User: The target is the topology modulation protein from Halobacillus salinus.

Target sequence: MKRIMVMSVSPGAGKSTLARQLGDILGIEAYHLDRYFWKPGWVQATEEEFEEKQREMVSEESWIIDGNYSGTYKIRTSRADTIIYIELPLLTCLLRVFKRWWRHRGQIREDIGCTERMEFDFLKFIVTTYYRRKKRMRERFRAIQQEDVTKEIILLRSRRDVQAFLEDQKG

Starting minibinder: MTKEEEKLLDKEFKKLESAYKDYMKRKDVDDEEKKDAEMFYKFLSSGYKKIKKNGGSSGKTIETLRFLMSILTMVLKQ

The two are predicted to dock like this:
């Protein structure tokens, strides 16, 4: 596998960590789309800027791109040979987001614009939308595979699955 | 802490405790999920017990704890 998309069902599923670790193992550069979606000062990149950056990334012979961003995913799927999808249980995702929130509670994060109140809304958002996102992602991967059976879809449904996958890549 | 606040907090913790006991008996929940549930429950249970021992806390802290307990209860009942 040389051109790899890393996607996840929810915030807190660990796609950035997997992408970074896989990139280190395979010797492939990992791009984190969140870094290109937001400019300094929480200024959102234009749609055209964000698409152009992705076209540059996917033009390379090998790449790992971490991010969902369903409005632009076709730029990535057109060239990807592998899609890694992390579908951890809701409680696992929620616990990870909560731990991160709890560690930083009451801090003002000017560089990312988050407040403690926004973190509550984020937790509620995760819980209320998880199963809808899960359903949509499964439908999307079914459609992608029907269109091109040569694309490999790797489903990771537990922390054990993630760890076993990464260990397998070392060998 | 007011008597009303204490009543609401106790009621919410009883719901959570019941949902947690039922969740941990489920055979369709794997060990990873049970470990995550246990960690979350122990954290919230510890916060509840500390508030009860201290006779209260800030209204914001009590509201936060009730919210988190209600969220976990909802997830465990799915």
């Amino acid at each position: 596998m040389k051109r790899i998309m890393v996607m996840s069902v929810s915030p807190g599923a660990g796609k950035s960590t997997l992408a970074r670790q896989l990139g280190d193992i395979l010797g492939i550069e990992a791009y984190h789309l969140d870094r290109y979606f937001w400019k300094p000062g929480w200024v959102q990149a234009t749609e055209e800027e964000f698409e152009e950056k992705q076209r540059e990334m996917v033009s390379e012979e090998s790449w790992i791109i971490d991010g969902n961003y369903s409005g632009t995913y076709k730029i990535r799927t057109s060239r990807a040979d592998t899609i890694i999808y992390i579908e951890l249980p809701l409680l696992t995702c929620l616990l990870r987001v909560f731990k991160r929130w709890w560690r930083h509670r009451g801090q003002i994060r000017e560089d990312i614009g988050c407040t403690e109140r926004m973190e509550f809304d984020f937790l509620k958002f995760i819980v209320t939308t998880y199963y809808r996102r899960k359903k949509r992602m499964r439908e999307r991967f079914r459609a992608i595979q029907q269109e091109d059976v040569t694309k490999e879809i790797i489903l990771l449904r537990s922390r054990r699955d993630v760890q076993a996958f990464l260990e397998d890549q070392k060998g | 802490m007011t008597k009303e606040e204490e009543k609401l907090l106790d009621k919410e913790f009883k719901k959570l405790e019941s949902a947690y006991k039922d969740y941990m008996k489920r055979k369709d929940v794997d060990d990873e999920e049970k470990k995550d549930a246990e960690m979350f429950y122990k954290f919230l249970s510890s916060g509840y017990k500390k508030i009860k021992k201290n006779g209260g806390s800030s209204g914001k802290t009590i509201e936060t704890l009730r919210f988190l307990m209600s969220i976990l209860t909802m997830v465990l009942k799915q």

All structures and outcomes here are computed predictions, with no binding measurements behind them.

What does p.Ala37Glu do to the binder? Ala37, in helix 2, just grazes the target's Leu91.

Reply: Predicted binding is much weaker, and the model finds no reliable placement for the binder. A larger, charged side chain probably fits poorly beside that hydrophobic leucine. The starting design remains the template, the best so far, on which each variant is built.

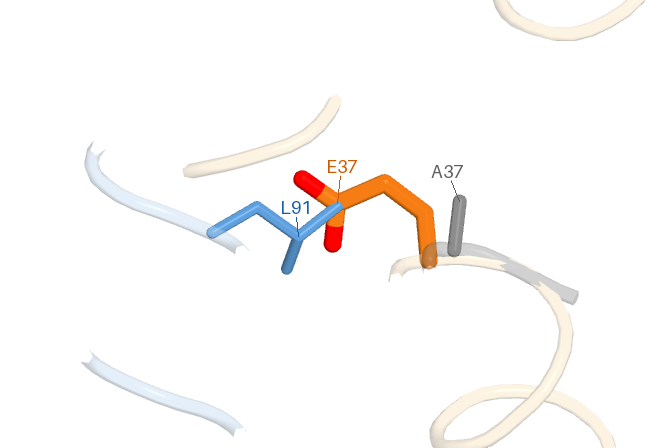
Close-up of p.Ala37Glu on the template's pose near target Leu91, with the old side chain gray, the new one orange and target residues blue. Throughout, dashed lines are the polar contacts of just the one model drawn; the discussion ignores those that don't recur across predictions.

User: And p.Ala37Glu/p.Met39Phe? Met39, also in helix 2, lightly touches the target's Leu95 and Lys99.

Reply: This variant is far less likely to bind, by the model, and has no dependable pose. Since p.Ala37Glu alone has that effect, we learn only that Phe39 does not rescue it.

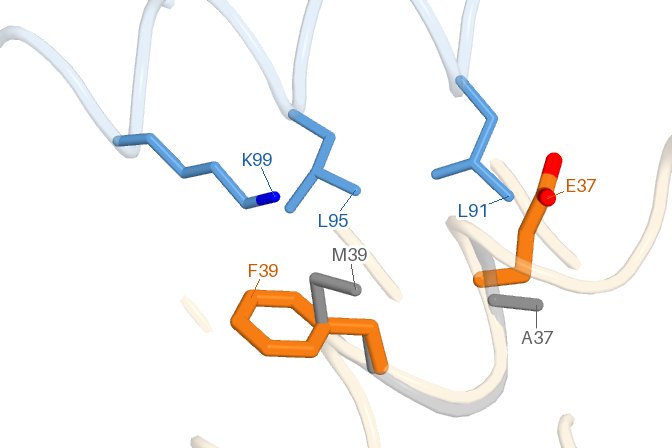
The p.Ala37Glu/p.Met39Phe variant on the template's pose, with target Leu91, Leu95 and Lys99.

User: What about p.Glu32Asp/p.Phe40Tyr, both in helix 2? Glu32 forms salt bridges and backbone hydrogen bonds with the target's Arg159 and Arg160, while Phe40 rests against its Leu94, Leu95 and Phe98.

Reply: The pair is predicted to be strongly deleterious, leaving the binder's position uncertain. Aspartate keeps the charge but may fall short of the arginines, and tyrosine brings a hydroxyl into a hydrophobic patch. Either could be responsible.

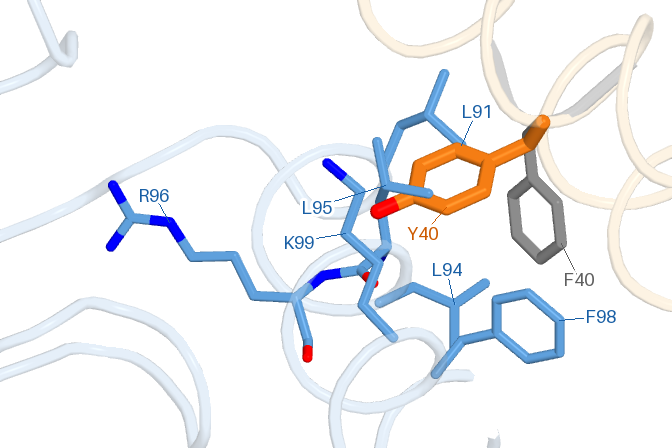
The p.Phe40Tyr substitution on the template's pose, near target Leu94, Leu95 and Phe98.

User: Consider p.Glu32Ala/p.Val75Arg. Glu32 holds those arginines, and Val75, in helix 3, sits against the target's Leu90, Leu91 and Val127.

Reply: Predicted binding is greatly reduced, and no convincing complex emerges. Alanine cannot make salt bridges, and arginine puts a long, charged chain among hydrophobic residues, so both are plausible causes.

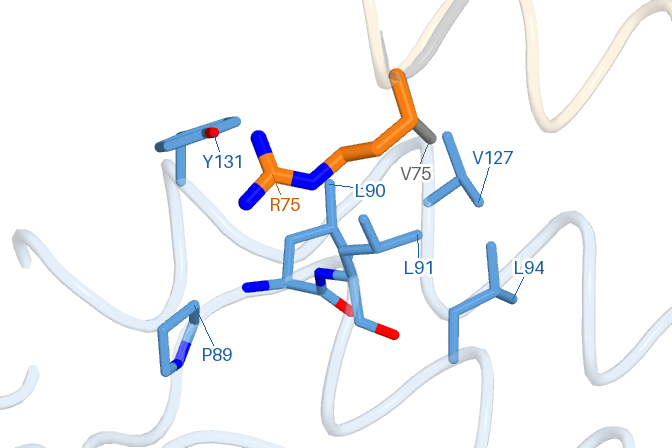
The p.Val75Arg substitution on the template's pose, near target Leu90, Leu91 and Val127.

User: How does p.Asp30Pro/p.Glu32Arg/p.Thr64Met fare? Asp30, in the loop before helix 2, pairs with the target's Arg160, as Glu32 does. Thr64, in helix 3, leans on the target's Phe120.

Reply: It is predicted to bind more weakly, without a trustworthy pose. Removing both acids and facing the target's arginines with another positive charge probably hurts, though the part played by Met64 cannot be separated.

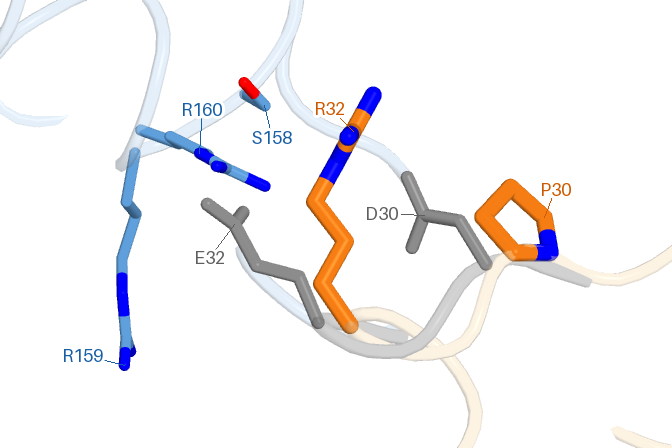
The p.Glu32Arg/p.Asp30Pro substitutions beside target Ser158, Arg159 and Arg160.

User: What happens with p.Glu33Met/p.Ile71Leu? Glu33, in helix 2, lies against the target's Pro89, and Ile71, in helix 3, only brushes its Leu94 and Val127.

Reply: Predicted binding is improved, and this becomes the template. Met33 keeps the Pro89 contact. Leu71 settles against the target's Leu94, Leu123 and Val127, and the binder's Phe67 now reaches Leu123 too. Leucine branches farther from the backbone than isoleucine and may fill this hydrophobic space better, although the two substitutions are not tested separately here.

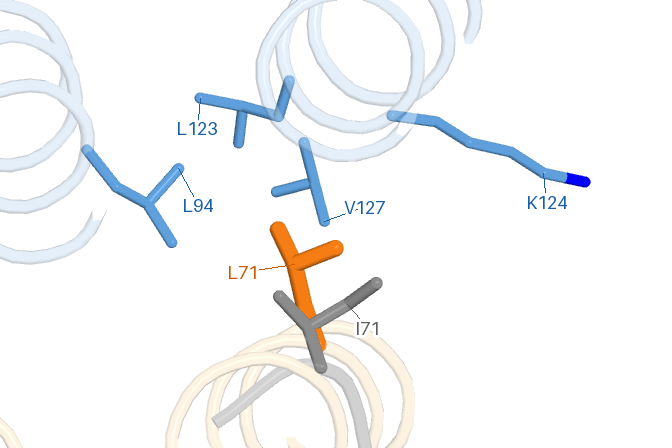
The p.Ile71Leu substitution among target Leu94, Leu123 and Val127.

User: And p.Glu32Gln/p.Phe67Ile? Glu32 has its backbone hydrogen bonds and a salt bridge to the target's Arg160. Phe67, in helix 3, covers the target's Phe120 and Leu123.

Reply: By the model, this variant is much less likely to bind, and its placement is unresolved. Glutamine has the length of glutamate without the charge, while isoleucine gives up the broad aromatic face. Either loss could matter.

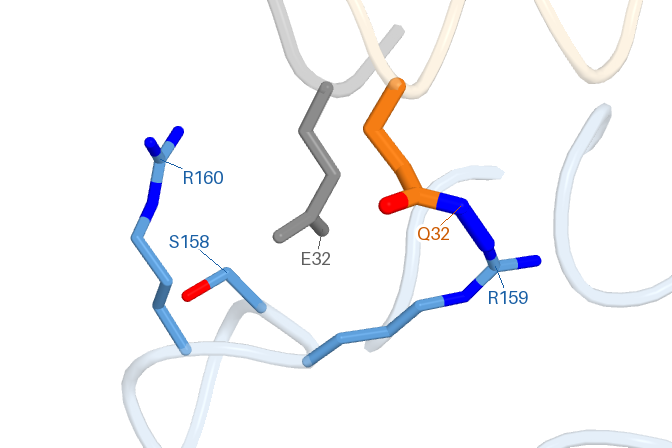
The p.Glu32Gln substitution beside target Arg159 and Arg160.

User: Take p.Asp36Gln/p.Phe43Ile/p.Leu71Trp. In helix 2, Asp36 touches the target's Leu91 and Leu95, hydrogen bonds to Thr92 and pairs with Arg159, while Phe43 meets its Phe98 and Trp102. Leu71 nestles against target Leu94, Leu123 and Val127.

Reply: Predicted binding is far weaker, with no reliable pose. The variant removes a charge and an aromatic ring, and tryptophan may be too bulky at 71. The blame cannot be assigned to any one of them.

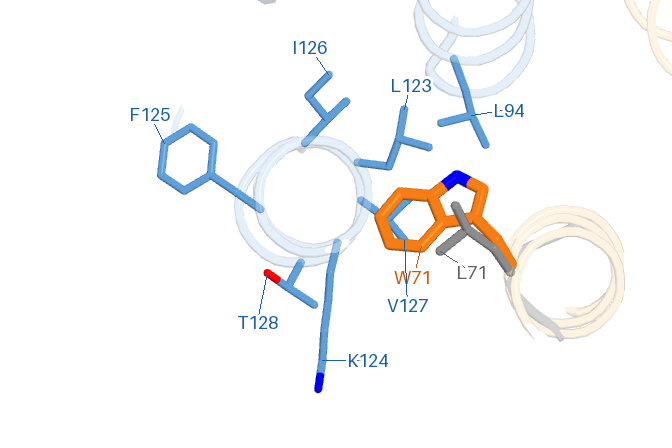
The p.Leu71Trp substitution on the template's pose, near target Leu94, Leu123 and Val127.

User: What of p.Met39Phe/p.Leu71Val? In this template Met39 rests on the target's Leu95 and Lys99, and Leu71 has the contacts just described.

Reply: The combination is predicted to be deleterious. Phe39 keeps the same partners, but Val71 only skims the target's Leu94 and Val127, and the binder's Leu68 loses its contact with target Phe98. Valine is probably too short to keep helix 3 snug, though Phe39 may contribute.

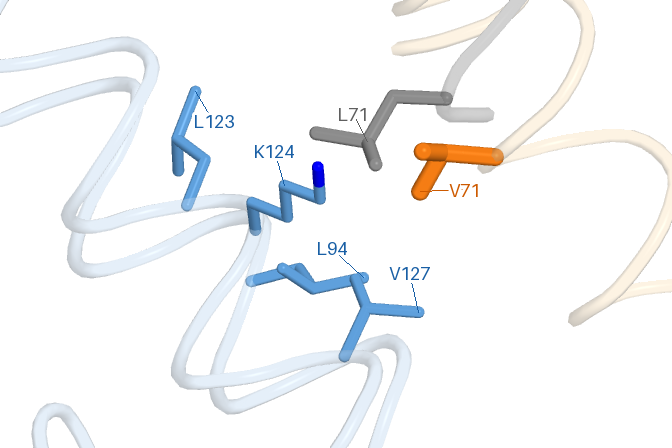
The p.Leu71Val substitution among target Leu94, Leu123 and Val127.

User: How about p.Tyr23Phe/p.Glu32Thr/p.Gln78Trp? Tyr23, in helix 1, contacts the target's Leu91, and Glu32 engages its Arg159 and Arg160. The C-terminal Gln78 grazes target Leu90, Val127 and Tyr131.

Reply: Predicted binding is reduced, and the binder docks differently. Phe23 now meets the target's Phe125, and Thr32 has no lasting partner. Trp78 lies against target Ser10, Ile126, Thr129, Tyr130 and Arg133, with a backbone hydrogen bond to Arg133. Losing the acid at 32 may release the original pose, and the new tryptophan contacts do not appear to compensate.

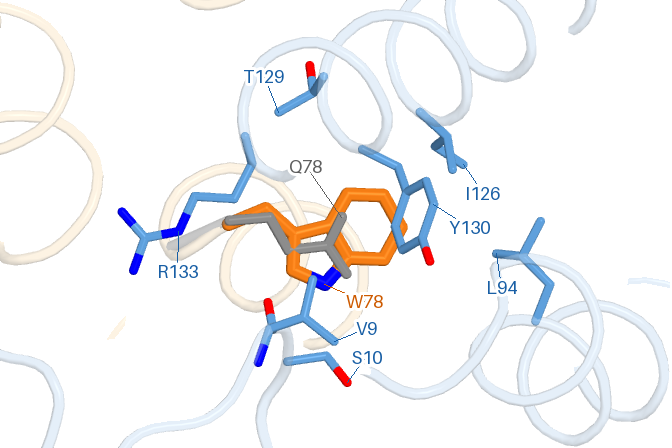
The p.Gln78Trp substitution, with the earlier binder laid onto the variant's pose, near target Ile126, Tyr130 and Arg133.

User: And p.Phe43Glu/p.Leu71Val? Phe43 sits on the target's Phe98 and Trp102, and Leu71 on its Leu94, Leu123 and Val127.

Reply: This is predicted to bind much more weakly, and the model cannot place it with confidence. The drop exceeds that of the earlier Val71 variant, which suggests that a charge against the target's aromatic rings adds to the harm.

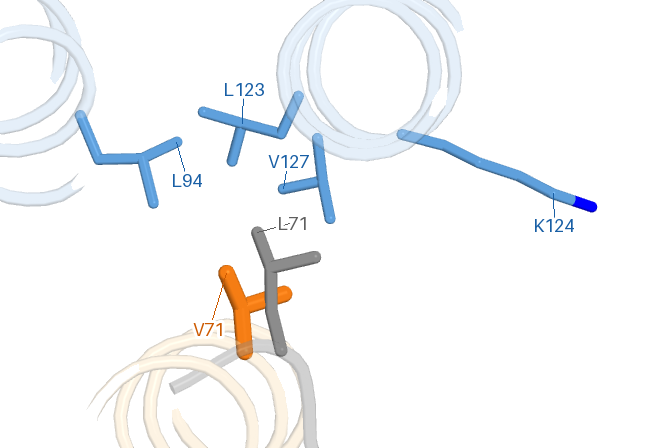
The p.Leu71Val substitution near target Leu94, Leu123 and Val127.

User: What does p.Leu68Gln do alone? Leu68, in helix 3, presses against the target's Phe98.

Reply: It is predicted to be highly deleterious, with no dependable pose left. Glutamine is similar in size but polar, so this position probably needs a hydrophobic side chain, whether to cover Phe98 or to support the binder's own fold.

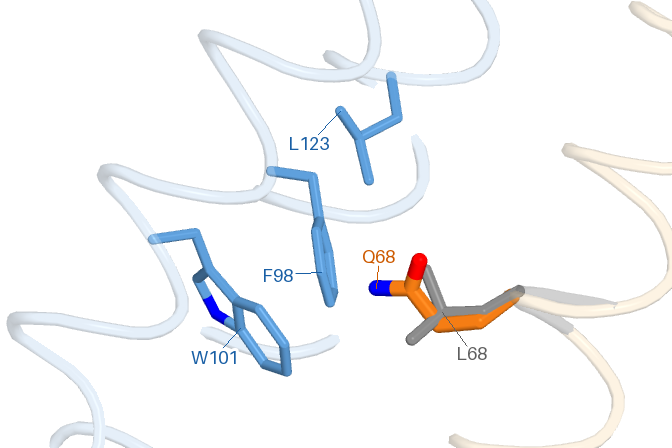
The p.Leu68Gln substitution on the template's pose, near target Phe98, Trp101 and Leu123.

User: And p.Met39Glu alone? Met39 lies along the target's Leu95 and Lys99.

Reply: The variant is predicted to bind more tightly and becomes the template. Glu39 keeps both contacts and adds a salt bridge to Lys99. Its carbon chain can apparently still rest on the leucine while its tip meets a complementary charge, which neither methionine nor phenylalanine offers.

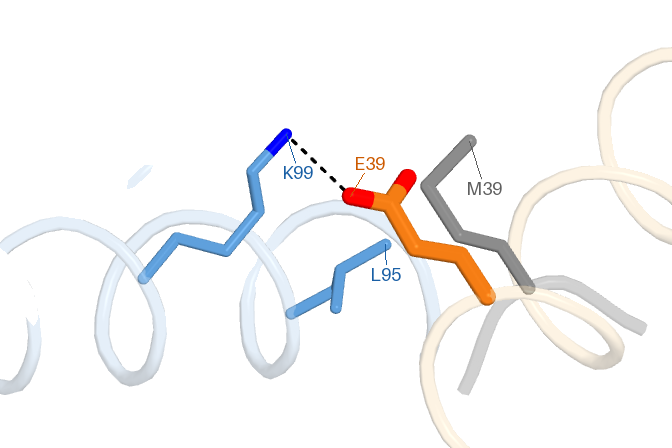
The p.Met39Glu substitution beside target Leu95 and Lys99.

User: What about p.Lys50Leu/p.Leu72Ile/p.Gln78Asp? Lys50, in helix 2, has no consistent target contact. Leu72, in helix 3, brushes the target's Leu91, and Gln78 now hydrogen bonds to its Tyr131.

Reply: Predicted binding is sharply reduced. Leu50 still has no partner, Ile72 grazes target Leu94 instead, and Asp78 both hydrogen bonds to Tyr131 and rests on it. The binder's Phe40 gains target Leu91, while its Leu71 loses Leu94. These modest shifts do not explain so large a drop.

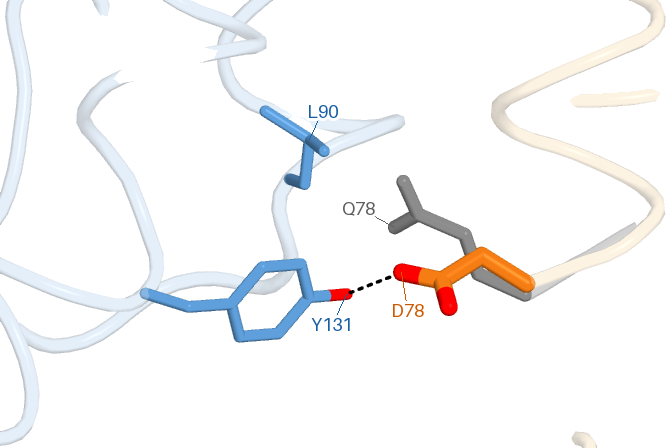
The p.Gln78Asp substitution beside target Leu90 and Tyr131.

User: Consider p.Met33Glu/p.Thr61Ala/p.Gln78Arg. Met33 touches the target's Pro89, Thr61 in helix 3 has no regular target contact, and Gln78 hydrogen bonds to target Tyr131.

Reply: This variant is more likely to bind, by the model, and takes over as the template. The restored Glu33 still touches Pro89, and Ala61 makes no steady contact. Arg78 lies against Tyr131 in place of the hydrogen bond. Arginine can pack well on an aromatic ring, and alanine favors helices, but no substitution can take the credit alone.

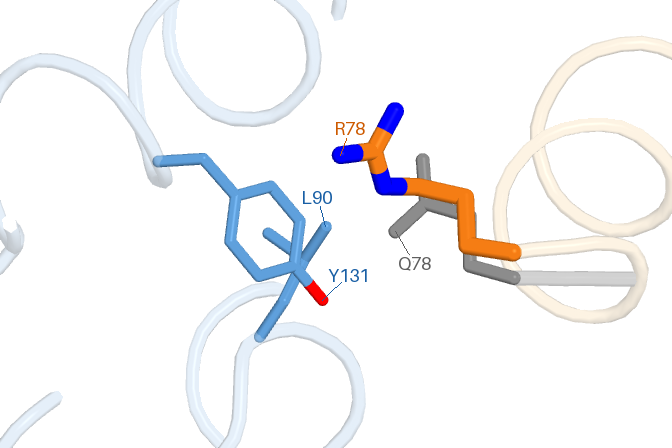
The p.Gln78Arg substitution beside target Leu90 and Tyr131.

User: How does p.Thr64Ser fare? Thr64 now hydrogen bonds to the target's Glu116 as well as touching its Phe120.

Reply: It is predicted to be neutral, so the template stays. Ser64 keeps the Phe120 contact without the hydrogen bond, and the binder's Leu68 also reaches Phe120. The bond may be worth little, or the added packing may offset its loss.

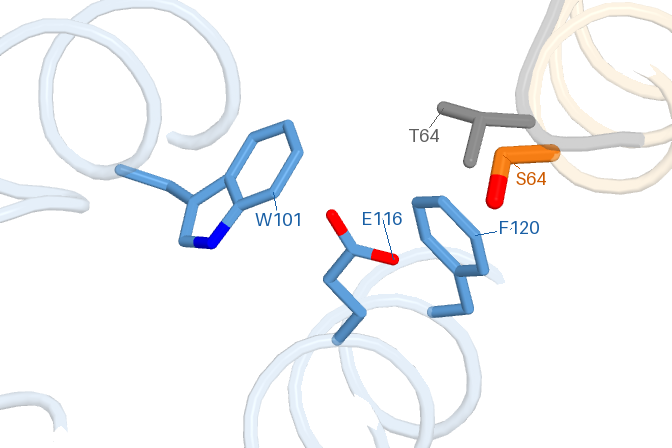
The p.Thr64Ser substitution near target Glu116 and Phe120.

User: And p.Lys42Ser? Lys42, in helix 2, makes no sustained contact with the target.

Reply: Predicted binding is essentially unchanged, and Lys42 is kept. Serine finds no partner either, so this position probably lies outside the interface.

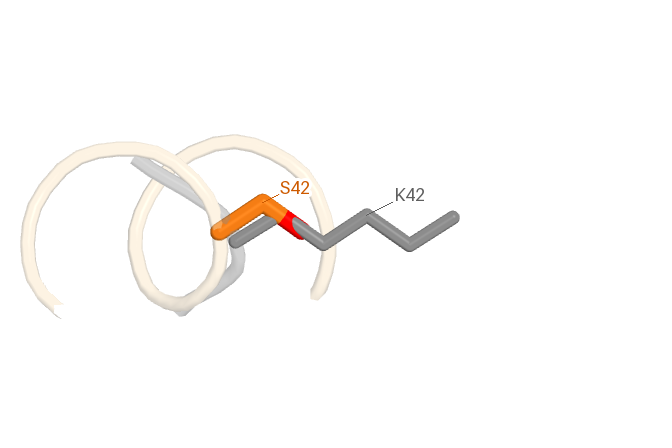
The p.Lys42Ser substitution, with no target residue near enough to draw.

User: What happens with p.Phe43Glu/p.Leu72Tyr/p.Arg78Ile? Phe43 meets the target's Phe98 and Trp102, Leu72 lightly touches its Leu91, and Arg78 rests on its Tyr131.

Reply: The variant is far less likely to bind, by the model, and has no credible pose. Every variant that replaces Phe43 ends this way, which points to the lost aromatic packing, but each carries other substitutions too.

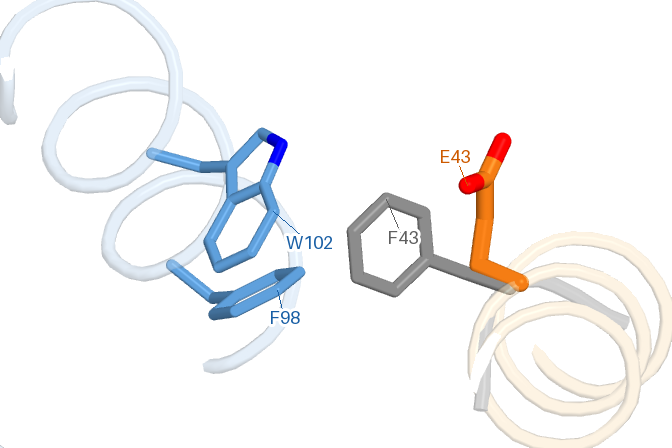
The p.Phe43Glu substitution on the template's pose, near target Phe98 and Trp102.

User: Which design is best overall?

Reply: The current template, which carries p.Met39Glu/p.Thr61Ala/p.Ile71Leu/p.Gln78Arg relative to the start. Its predicted binding is much stronger than the starting design's, and its interface is modelled with confidence.

Final sequence: MTKEEEKLLDKEFKKLESAYKDYMKRKDVDDEEKKDAEEFYKFLSSGYKKIKKNGGSSGKAIETLRFLMSLLTMVLKR

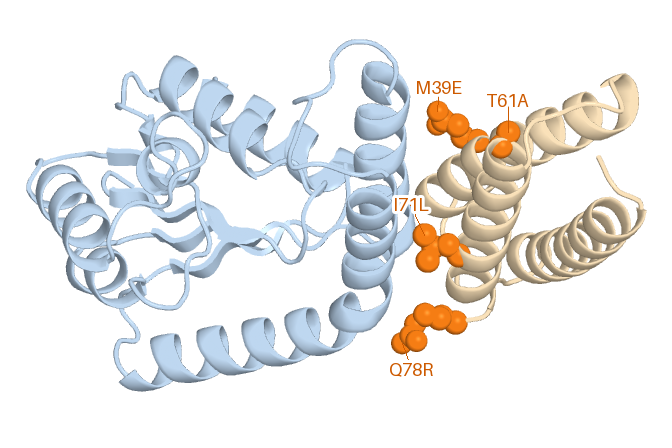
The whole final complex, with the target pale blue, the binder pale orange and side chains that differ from the start as orange spheres.

User: So what does this target want from a binder?

Reply: The predictions favor a close-fitting hydrophobic center on helices 2 and 3. The binder's Phe40, Phe43 and Leu68 cover the target's Leu94, Leu95, Phe98 and Trp102, while Phe67 meets Phe120. Leu71 and Val75 fit along the target's Leu90, Leu91, Leu94, Leu123 and Val127, and Tyr23 adds to the packing on Leu91. At 71, designs with leucine fare better than those with isoleucine, valine or tryptophan.

Around that center, they favor complementary charges: the binder's Asp30, Glu32 and Asp36 facing the target's Arg159 and Arg160, Glu39 facing Lys99, and Lys60 facing Glu116. Arg78 against target Tyr131 is part of the best design, while serine is tolerated at 42 and 64.

They argue against a charge at the binder's position 37, a polar side chain at 68, and replacing Glu32 or the interface phenylalanines. The evidence is firmest for Ala37, Glu39 and Leu68, where single substitutions isolate the effect. Most of the rest is inferred from contacts and from substitutions made together.